Antibody Fv variants against an alphaproteobacterial SCP2 domain-containing protein

The target is an SCP2 domain-containing protein from Alphaproteobacteria, and the sequence used here may be a single domain of it.

Target sequence: MAEEDDIPQEMRDRVAASDFDKVMKFDCGDDGVVVINRREVTRRDMEADCTITLSKKNLEKLLKGDLNPMTAFLTGKIKVDGDLSVAMQLQTLL

Starting antibody Fv, with chains VH and VL: VH: QVQLVQSGAEVKKPGSSVKVSCKASGGTFTDYNIHWVRQAPGQGLEWIGRIDNEDDRTNYNQKFKGRATITADKSTSTAYMELSSLRSEDTAVYYCARDGTDDHPEFQYWGQGTLVTVSS VL: QIQLTQSPSSLSASVGDRVTITCSASSSVYNIYWYQQKPGKAPKAWIYYTNKLESGVPSRFSGSGSGTDYTLTISSLQPEDFATYYCQQIIGTSRTFGGGTKVEIK

Structure prediction before any mutation:
């Protein structure tokens, strides 16, 4: 779908092949959400184990590998709510 | 290449204000935060505050809250720090610094410094 | 609100000596970042993420530590290493520097 062009197919394939078993939500406010629901990626909102709040621009960079998640956290480009151990998996998942 | 160029030295009277500029080049201005750090003669580094160039959100060291105002102009890629109600103890070199991108959350790039002297 | 205490505040050593500078945090931090500053110059980023050298930093420099206790080590001091070294922590939107350690060459 055209709205899912923001999400690299390699990232979808990596998530699908992973053993990720949690729900991680990327919340861009008015620009919507992207949810990694275990091994699937969807734009449907749901309750999550970990919610990462960020701008749409920064989500696009994060998904393309142009934004280091730890650096983004430390410089205030992302806010993490919920299970931090789930957020730590972001570096290997992406 | 990333470069931060600051405005020139200032001599100020107590009670006045100073506004130091920091023009950034290289990279995308709105991807970075600009921080301000000062160093009094013979002393260590003291963080004043920062601005997120994307949304203009600011945070200040409590010591300077109410006296320091940090702003940014996206159209000129320039950040500013204004310090009001100057006292002799505000005499210092004022630096702007940019956090890095990717793997560098630290102050990877610094301006050359601006000496502000506050004297009668 | 994390305070960083550097030790020693100054030291004198001979060329070739092993030099160790410590940085102690008032509560646990994830990483410490180090800067080198020479007189009349802006600080330079030197070590990031506790133990990673910035580009151009000689391999005689190393960083280590975890929790509250961190070190910068110079394995064989050289004349060009005369400088003041500052540690820094990064938590959220605020930044904290240690008081600095001045290294003087005998």
């Amino acid at each position: 779908m055209a709205e899912e062009d923001d999400i690299p197919q390699e990232m979808r394939d990596r998530v699908a092949a992973s053993d990720f078993d949690k729900v991680m939500k990327f919340d861009c406010g008015d620009d919507g959400v992207v949810v990694i629901n275990r091994r699937e990626v969807t734009r449907r909102d749901m309750e999550a184990d970990c919610t990462i709040t960020l701008s749409k621009k920064n989500l696009e960079k994060l998904l393309k590998g142009d934004l280091n998640p730890m650096t983004a956290f430390l410089t205030g480009k992302i806010k993490v709510d919920g299970d931090l151990s789930v957020a730590m998996q972001l570096q290997t998942l992406l | 290449q990333v470069q931060l160029v600051q405005s020139g030295a200032e001599v100020k009277k107590p009670g006045s204000s100073v506004k130091v500029s920091c023009k950034a080049s290289g990279g995308t201005f709105t991807d970075y935060n600009i921080h301000w750090v000062r160093q009094a003669p013979g002393q260590g580094l003291e963080w004043i505050g920062r601005i997120d160039n994307e949304d203009d959100r600011t945070n200040y060291n409590q010591k300077f809250k109410g006296r320091a105002t940090i702003t940014a102009d996206k159209s000129t890629s320039t950040a500013y720090m204004e310090l009001s109600s100057l006292r002799s103890e505000d005499t210092a070199v004022y630096y702007c610094a940019r956090d890095g991108t990717d793997d560098h959350p630290e102050f990877q790039y610094w301006g050359q410094g601006t000496l502000v002297t506050v004297s009668s | 609100q994390i305070q960083l205490t550097q030790s020693p505040s100054s030291l004198s050593a001979s060329v070739g000596d092993r030099v160790t500078i410590t940085c102690s945090a008032s509560s646990s931090v994830y990483n410490i970042y180090w800067y080198q500053q020479k007189p009349g110059k802006a600080p330079k980023a030197w070590i990031y993420y506790t133990n990673k050298l910035e580009s151009g930093v000689p391999s005689r420099f190393s960083g280590s530590g975890s929790g509250t206790d961190y070190t910068l080590t110079i394995s064989s001091l050289q004349p060009e290493d005369f400088a003041t070294y500052y540690c820094q922590q990064i938590i959220g939107t605020s930044r904290t520097f240690g008081g600095g350690t001045k290294v003087e060459i005998k």

The site on the target centers on a helical stretch bearing M70, T71, F73, L74 and T75, flanked by loop residues G65 to N68 and by G76 and K77. A polar patch includes S55, K57, N58 and K61. Binder residues are labeled VH or VL, and unlabeled residues belong to the target. Numbering is sequential along each chain and follows no antibody scheme. All structures and outcomes here are a structural model's predictions, plausible but untested by experiment.

In the starting design, CDR-H1 and CDR-H2 meet the target's lysines, with salt bridges from VH D31 to K57 and K61 and from VH D52 to K77. CDR-H3 and VL cover the helix around L74. Each design is made from, and compared with, the best so far, called the incumbent.

VH E54D shortens a CDR-H2 glutamate that hydrogen bonds to S55. The predicted effect is negative, and the starting design remains the incumbent. The variant cannot be placed reliably on the target, so its contacts are unknown. Since aspartate keeps the charge, the loss of reach may be what matters.

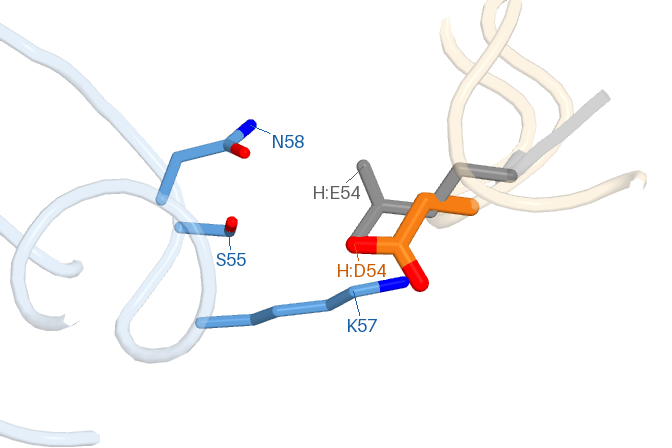
VH E54D is shown near S55, K57 and N58, with the old side chain in gray, the new one in orange and target residues in blue. The close-ups each come from a single predicted structure, whose polar contacts are dashed; a bond that most other predictions lack is treated as absent in the text.

VH P105A replaces a CDR-H3 proline that rests against T71 and L74. Predicted binding is weaker, and the proline stays. No dependable structure emerges, but alanine plausibly offers the helix less nonpolar surface and leaves the loop more flexible.

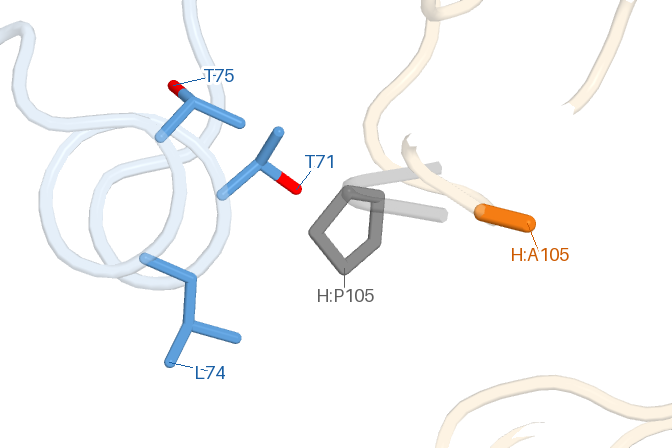
VH P105A is overlaid on the incumbent's pose beside T71, L74 and T75.

VH H104R puts arginine in place of a CDR-H3 histidine that only grazes T71. The mutation is predicted to destabilize the complex and is dropped. With so little contact beforehand and an uncertain placement afterward, the contacts do not explain the result.

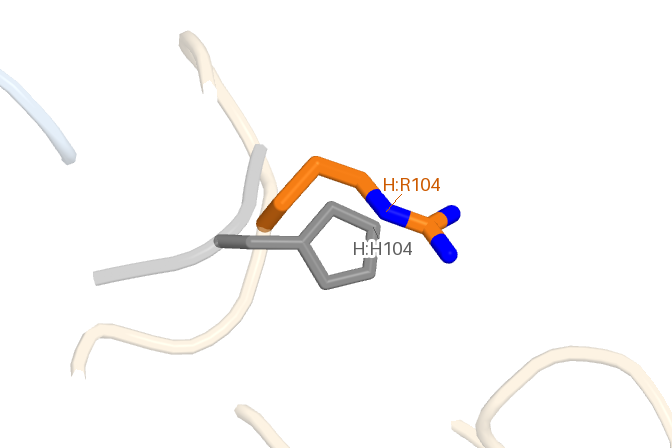
VH H104R is overlaid on the incumbent's pose, with no target residue near enough to draw.

VH D102K and VL I91N come together. VH D102, in CDR-H3, hydrogen bonds to T71 through its own backbone, while VL I91, in CDR-L3, has no lasting contact with the target. Predicted binding is much stronger, and this design becomes the incumbent. VH K102 keeps the bond to T71, hydrogen bonds to the backbone of G65, lies along D66 and L67, and pairs backbone to backbone with N68. VL N91 still makes no regular contact, and VH E54 loses its bond to S55. A long, positive side chain probably suits this loop, with its backbone carbonyls and acidic D66, better than a short, negative one. Neither mutation is tested alone, however, so the gain belongs to the pair.

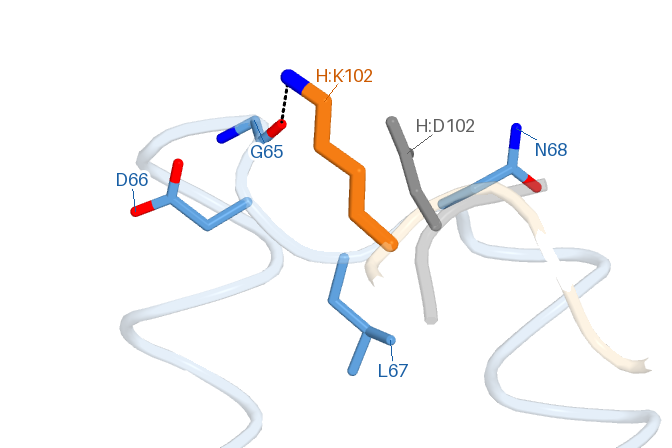
VH D102K is shown with G65, D66, L67 and N68.

VL Y49R changes a CDR-L2 tyrosine that lies against M70 and L74 and hydrogen bonds to both the backbone and side chain of T71. The predicted effect is strongly negative, so tyrosine is retained. The model gives no trustworthy arrangement of the complex. A flexible, charged arginine is probably a poor substitute for a ring that covers nonpolar side chains while positioning a hydroxyl.

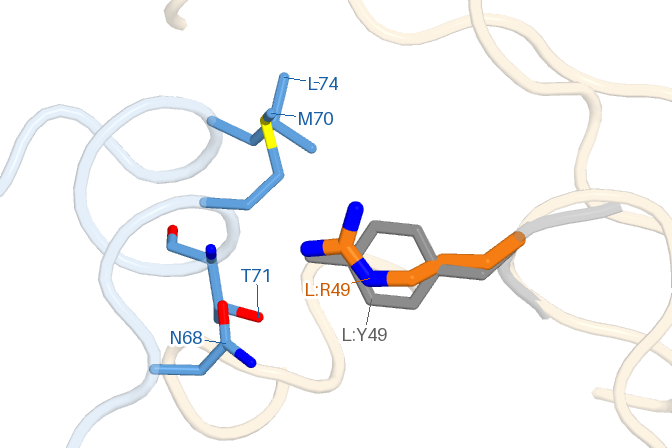
VL Y49R is overlaid on the incumbent's pose beside N68, M70, T71 and L74.

VH D31E lengthens the CDR-H1 aspartate that pairs with K57 and K61, and in the same design VH H104Y replaces the histidine at the edge of T71. Predicted binding is much weaker, and neither is kept. The variant's position on the target is unresolved. Altered salt bridge geometry or a larger ring in CDR-H3 could be responsible, and the two cannot be separated.

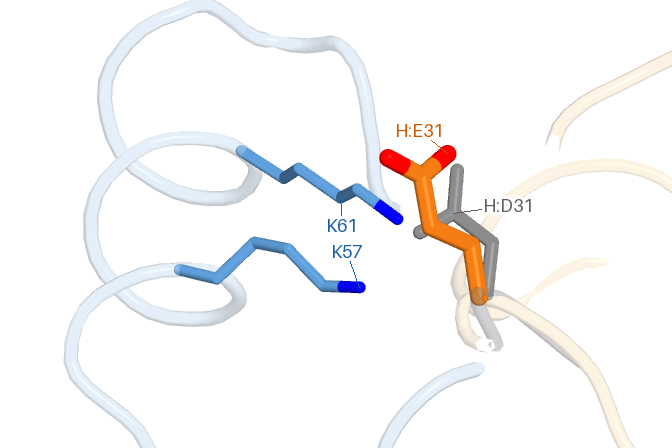
VH D31E is overlaid on the incumbent's pose beside K57 and K61.

Another design combines VH E54D with VL Y49P. In this incumbent VH E54 only skims S55, K57 and N58, whereas VL Y49 engages M70, T71 and L74. The pair is predicted to destabilize the complex greatly and is discarded. No reliable contacts are available. Proline removes both the aromatic ring and the hydroxyl and may distort CDR-L2, but VH E54D is unfavorable in the starting design and may share the blame.

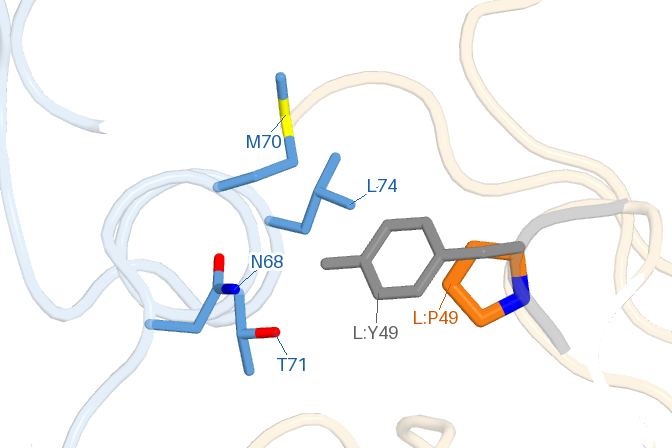
VL Y49P is overlaid on the incumbent's pose beside N68, M70, T71 and L74.

VH T30L alters a CDR-H1 threonine that now sits at the fringe of K57 and K77, and VL I90V trims a CDR-L3 isoleucine that leans on L74. Together their predicted effect is strongly negative, and the incumbent stands. VH L30 only brushes K57 and VL V90 still meets L74, but VL R95 loses its hydrogen bond to the L74 backbone. The smaller valine may loosen the fit of CDR-L3, or leucine may be ill suited to lysine neighbors. This design does not distinguish the two.

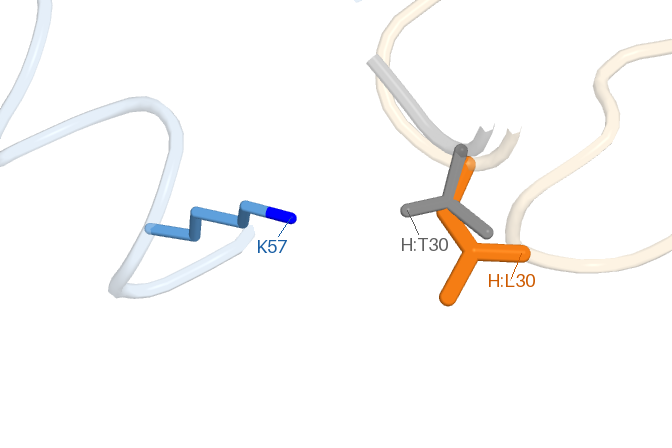
VH T30L is shown with K57.

VH D103P replaces a CDR-H3 aspartate that hydrogen bonds to N68, while VL G92R replaces a CDR-L3 glycine in marginal contact with L74. Predicted binding is far weaker, and both mutations are left behind. The model settles on no clear binding mode. Proline cannot reproduce the aspartate's side-chain bonding, and arginine adds bulk where there was no side chain, so either could disturb its loop.

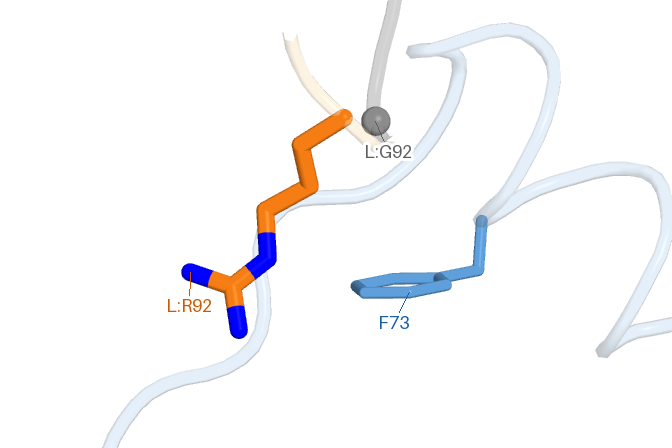
VL G92R is overlaid on the incumbent's pose beside F73.

VH E54H swaps histidine for the glutamate lying loosely by S55, K57 and N58. The result is a large negative predicted effect, so glutamate stays. The variant has no reliable placement, and the faint original contacts do not account for so large a loss. Taken with the aspartate result, it suggests that both length and negative charge are useful near K57.

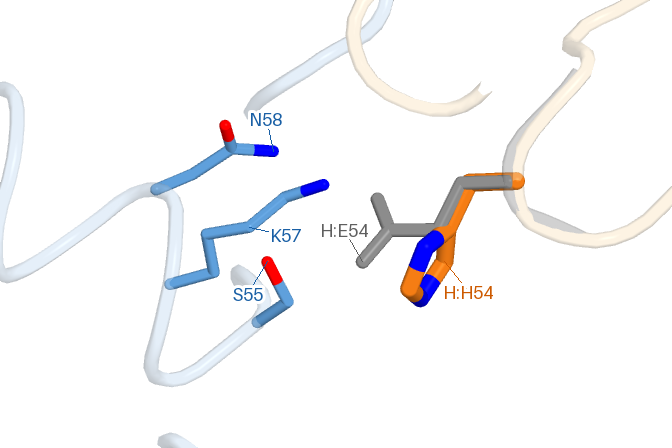
VH E54H is overlaid on the incumbent's pose beside S55, K57 and N58.

VL Y33L changes a CDR-L1 tyrosine that scarcely reaches L74. It is predicted to stabilize the complex and is carried forward in a new incumbent. VL L33 has no persistent target contact itself. Elsewhere, VL Y30 now settles against F73, VH E54 regains its bond to S55, and VL R95 loses its bond to the L74 backbone. The benefit therefore seems indirect, perhaps because a smaller side chain lets the neighboring loops seat differently.

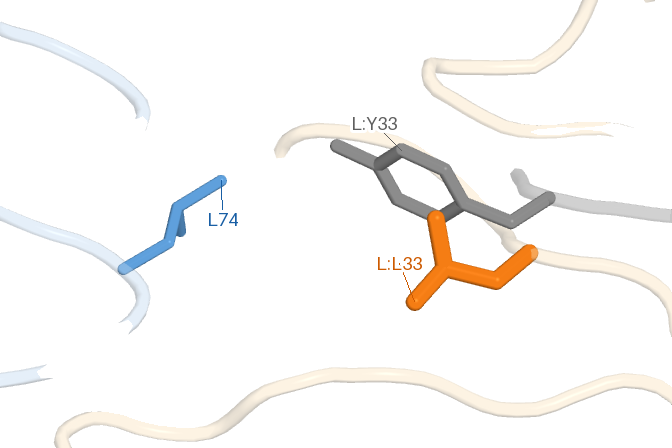
VL Y33L is shown with L74.

VL Y49W enlarges the CDR-L2 aromatic residue that covers M70 and L74 and hydrogen bonds to T71. Predicted binding is much weaker, and the incumbent is unchanged. Tryptophan lies against M70, T71 and L74 but makes no hydrogen bond to T71, and VH P105 comes away from L74. Aromatic packing alone appears insufficient, and the position probably needs tyrosine's particular size and hydroxyl.

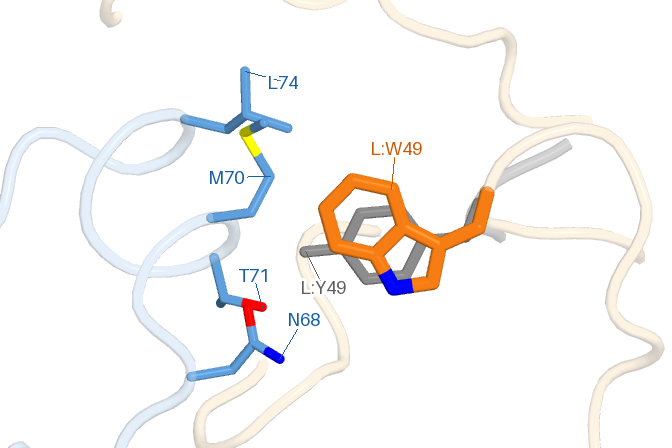
VL Y49W is shown with N68, M70, T71 and L74.

VL R95W replaces a CDR-L3 arginine that by now has only a glancing contact with T75. The predicted effect is positive, and the design takes over as incumbent. VL W95 presses against T75 and VL G92 gains a backbone-to-backbone hydrogen bond with L74, although VH N33 loses its bond to K77. The broad indole ring likely covers the threonine's methyl group better than arginine does and may help CDR-L3 sit closer to the helix.

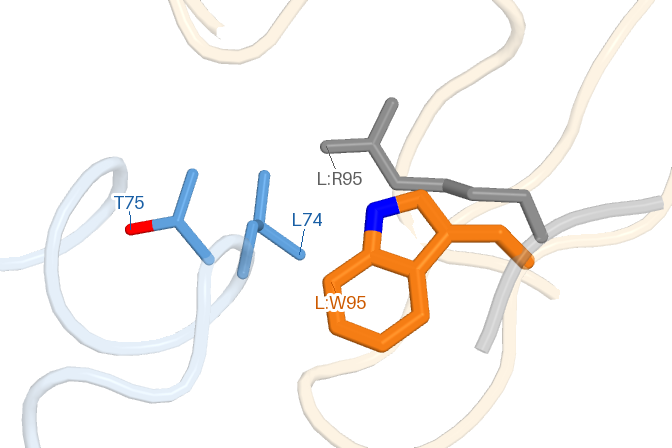
VL R95W is shown with L74 and T75.

VH R57V removes a CDR-H2 arginine that hydrogen bonds to the backbone of G76. Predicted binding is about the same, and the incumbent keeps its arginine. Valine makes no consistent target contact, which suggests that the bond to G76 contributes little on balance.

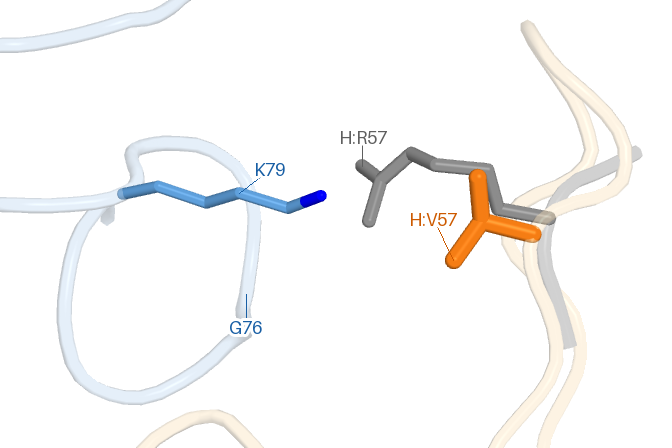
VH R57V is shown with G76 and K79.

VH D99V replaces a CDR-H3 aspartate that sits against T75. It is predicted to destabilize the complex severely and is rejected. No dependable structure is available, but the branched, nonpolar valine may crowd T75 or remove polar interactions that shape the loop.

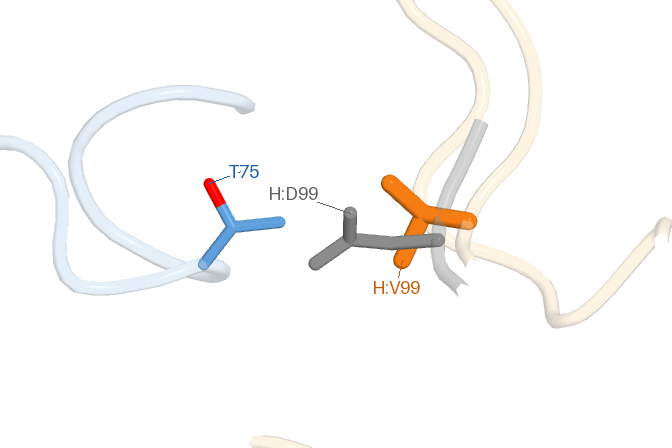
VH D99V is overlaid on the incumbent's pose beside T75.

VL Y30W enlarges the CDR-L1 tyrosine that rests on F73. The predicted effect is roughly neutral, and the mutation is not adopted. Tryptophan spreads across M70, F73, L74, L84 and M88, and the contacts do not explain why this wider nonpolar coverage brings no gain.

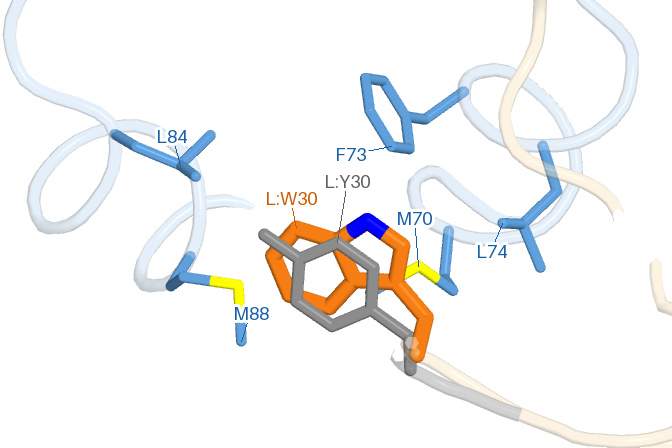
VL Y30W is shown with M70, F73, L74, L84 and M88.

The best design overall carries VH D102K, VL Y33L, VL I91N and VL R95W. Its predicted binding is much stronger than that of the starting design, and its modelled interface is moderately confident.

Final sequence: VH: QVQLVQSGAEVKKPGSSVKVSCKASGGTFTDYNIHWVRQAPGQGLEWIGRIDNEDDRTNYNQKFKGRATITADKSTSTAYMELSSLRSEDTAVYYCARDGTKDHPEFQYWGQGTLVTVSS VL: QIQLTQSPSSLSASVGDRVTITCSASSSVYNILWYQQKPGKAPKAWIYYTNKLESGVPSRFSGSGSGTDYTLTISSLQPEDFATYYCQQINGTSWTFGGGTKVEIK

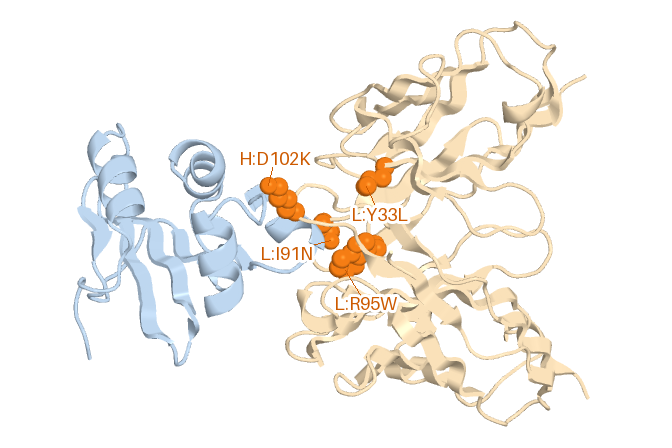
The whole final complex is shown with the target in pale blue, the binder in pale orange and the side chains that differ from the start as orange spheres.

The predictions favor a binder that fits closely around the helix from M70 to T75. That means tyrosine at VL 49 for both packing and hydrogen bonds, proline at VH 105, tryptophan at VL 95 against T75, and an aromatic ring at VL 30 over F73, with leucine preferred to tyrosine at VL 33. Isoleucine at VL 90 and glycine at VL 92 meet L74, while lysine at VH 102 and aspartate at VH 103 hold the G65 to N68 loop, though these positions are tested only in paired mutations. Acidic side chains serve the polar edge, with VH D31 at K61, VH D52 at K77 and a full-length glutamate at VH 54 reaching S55 and N58. The predictions disfavor replacing VL Y49, shortening or neutralizing VH E54, and placing valine at VH 99, arginine at VH 104 or alanine at VH 105. They give little weight to the bond from VH R57, and they do not reward extra contact area for its own sake.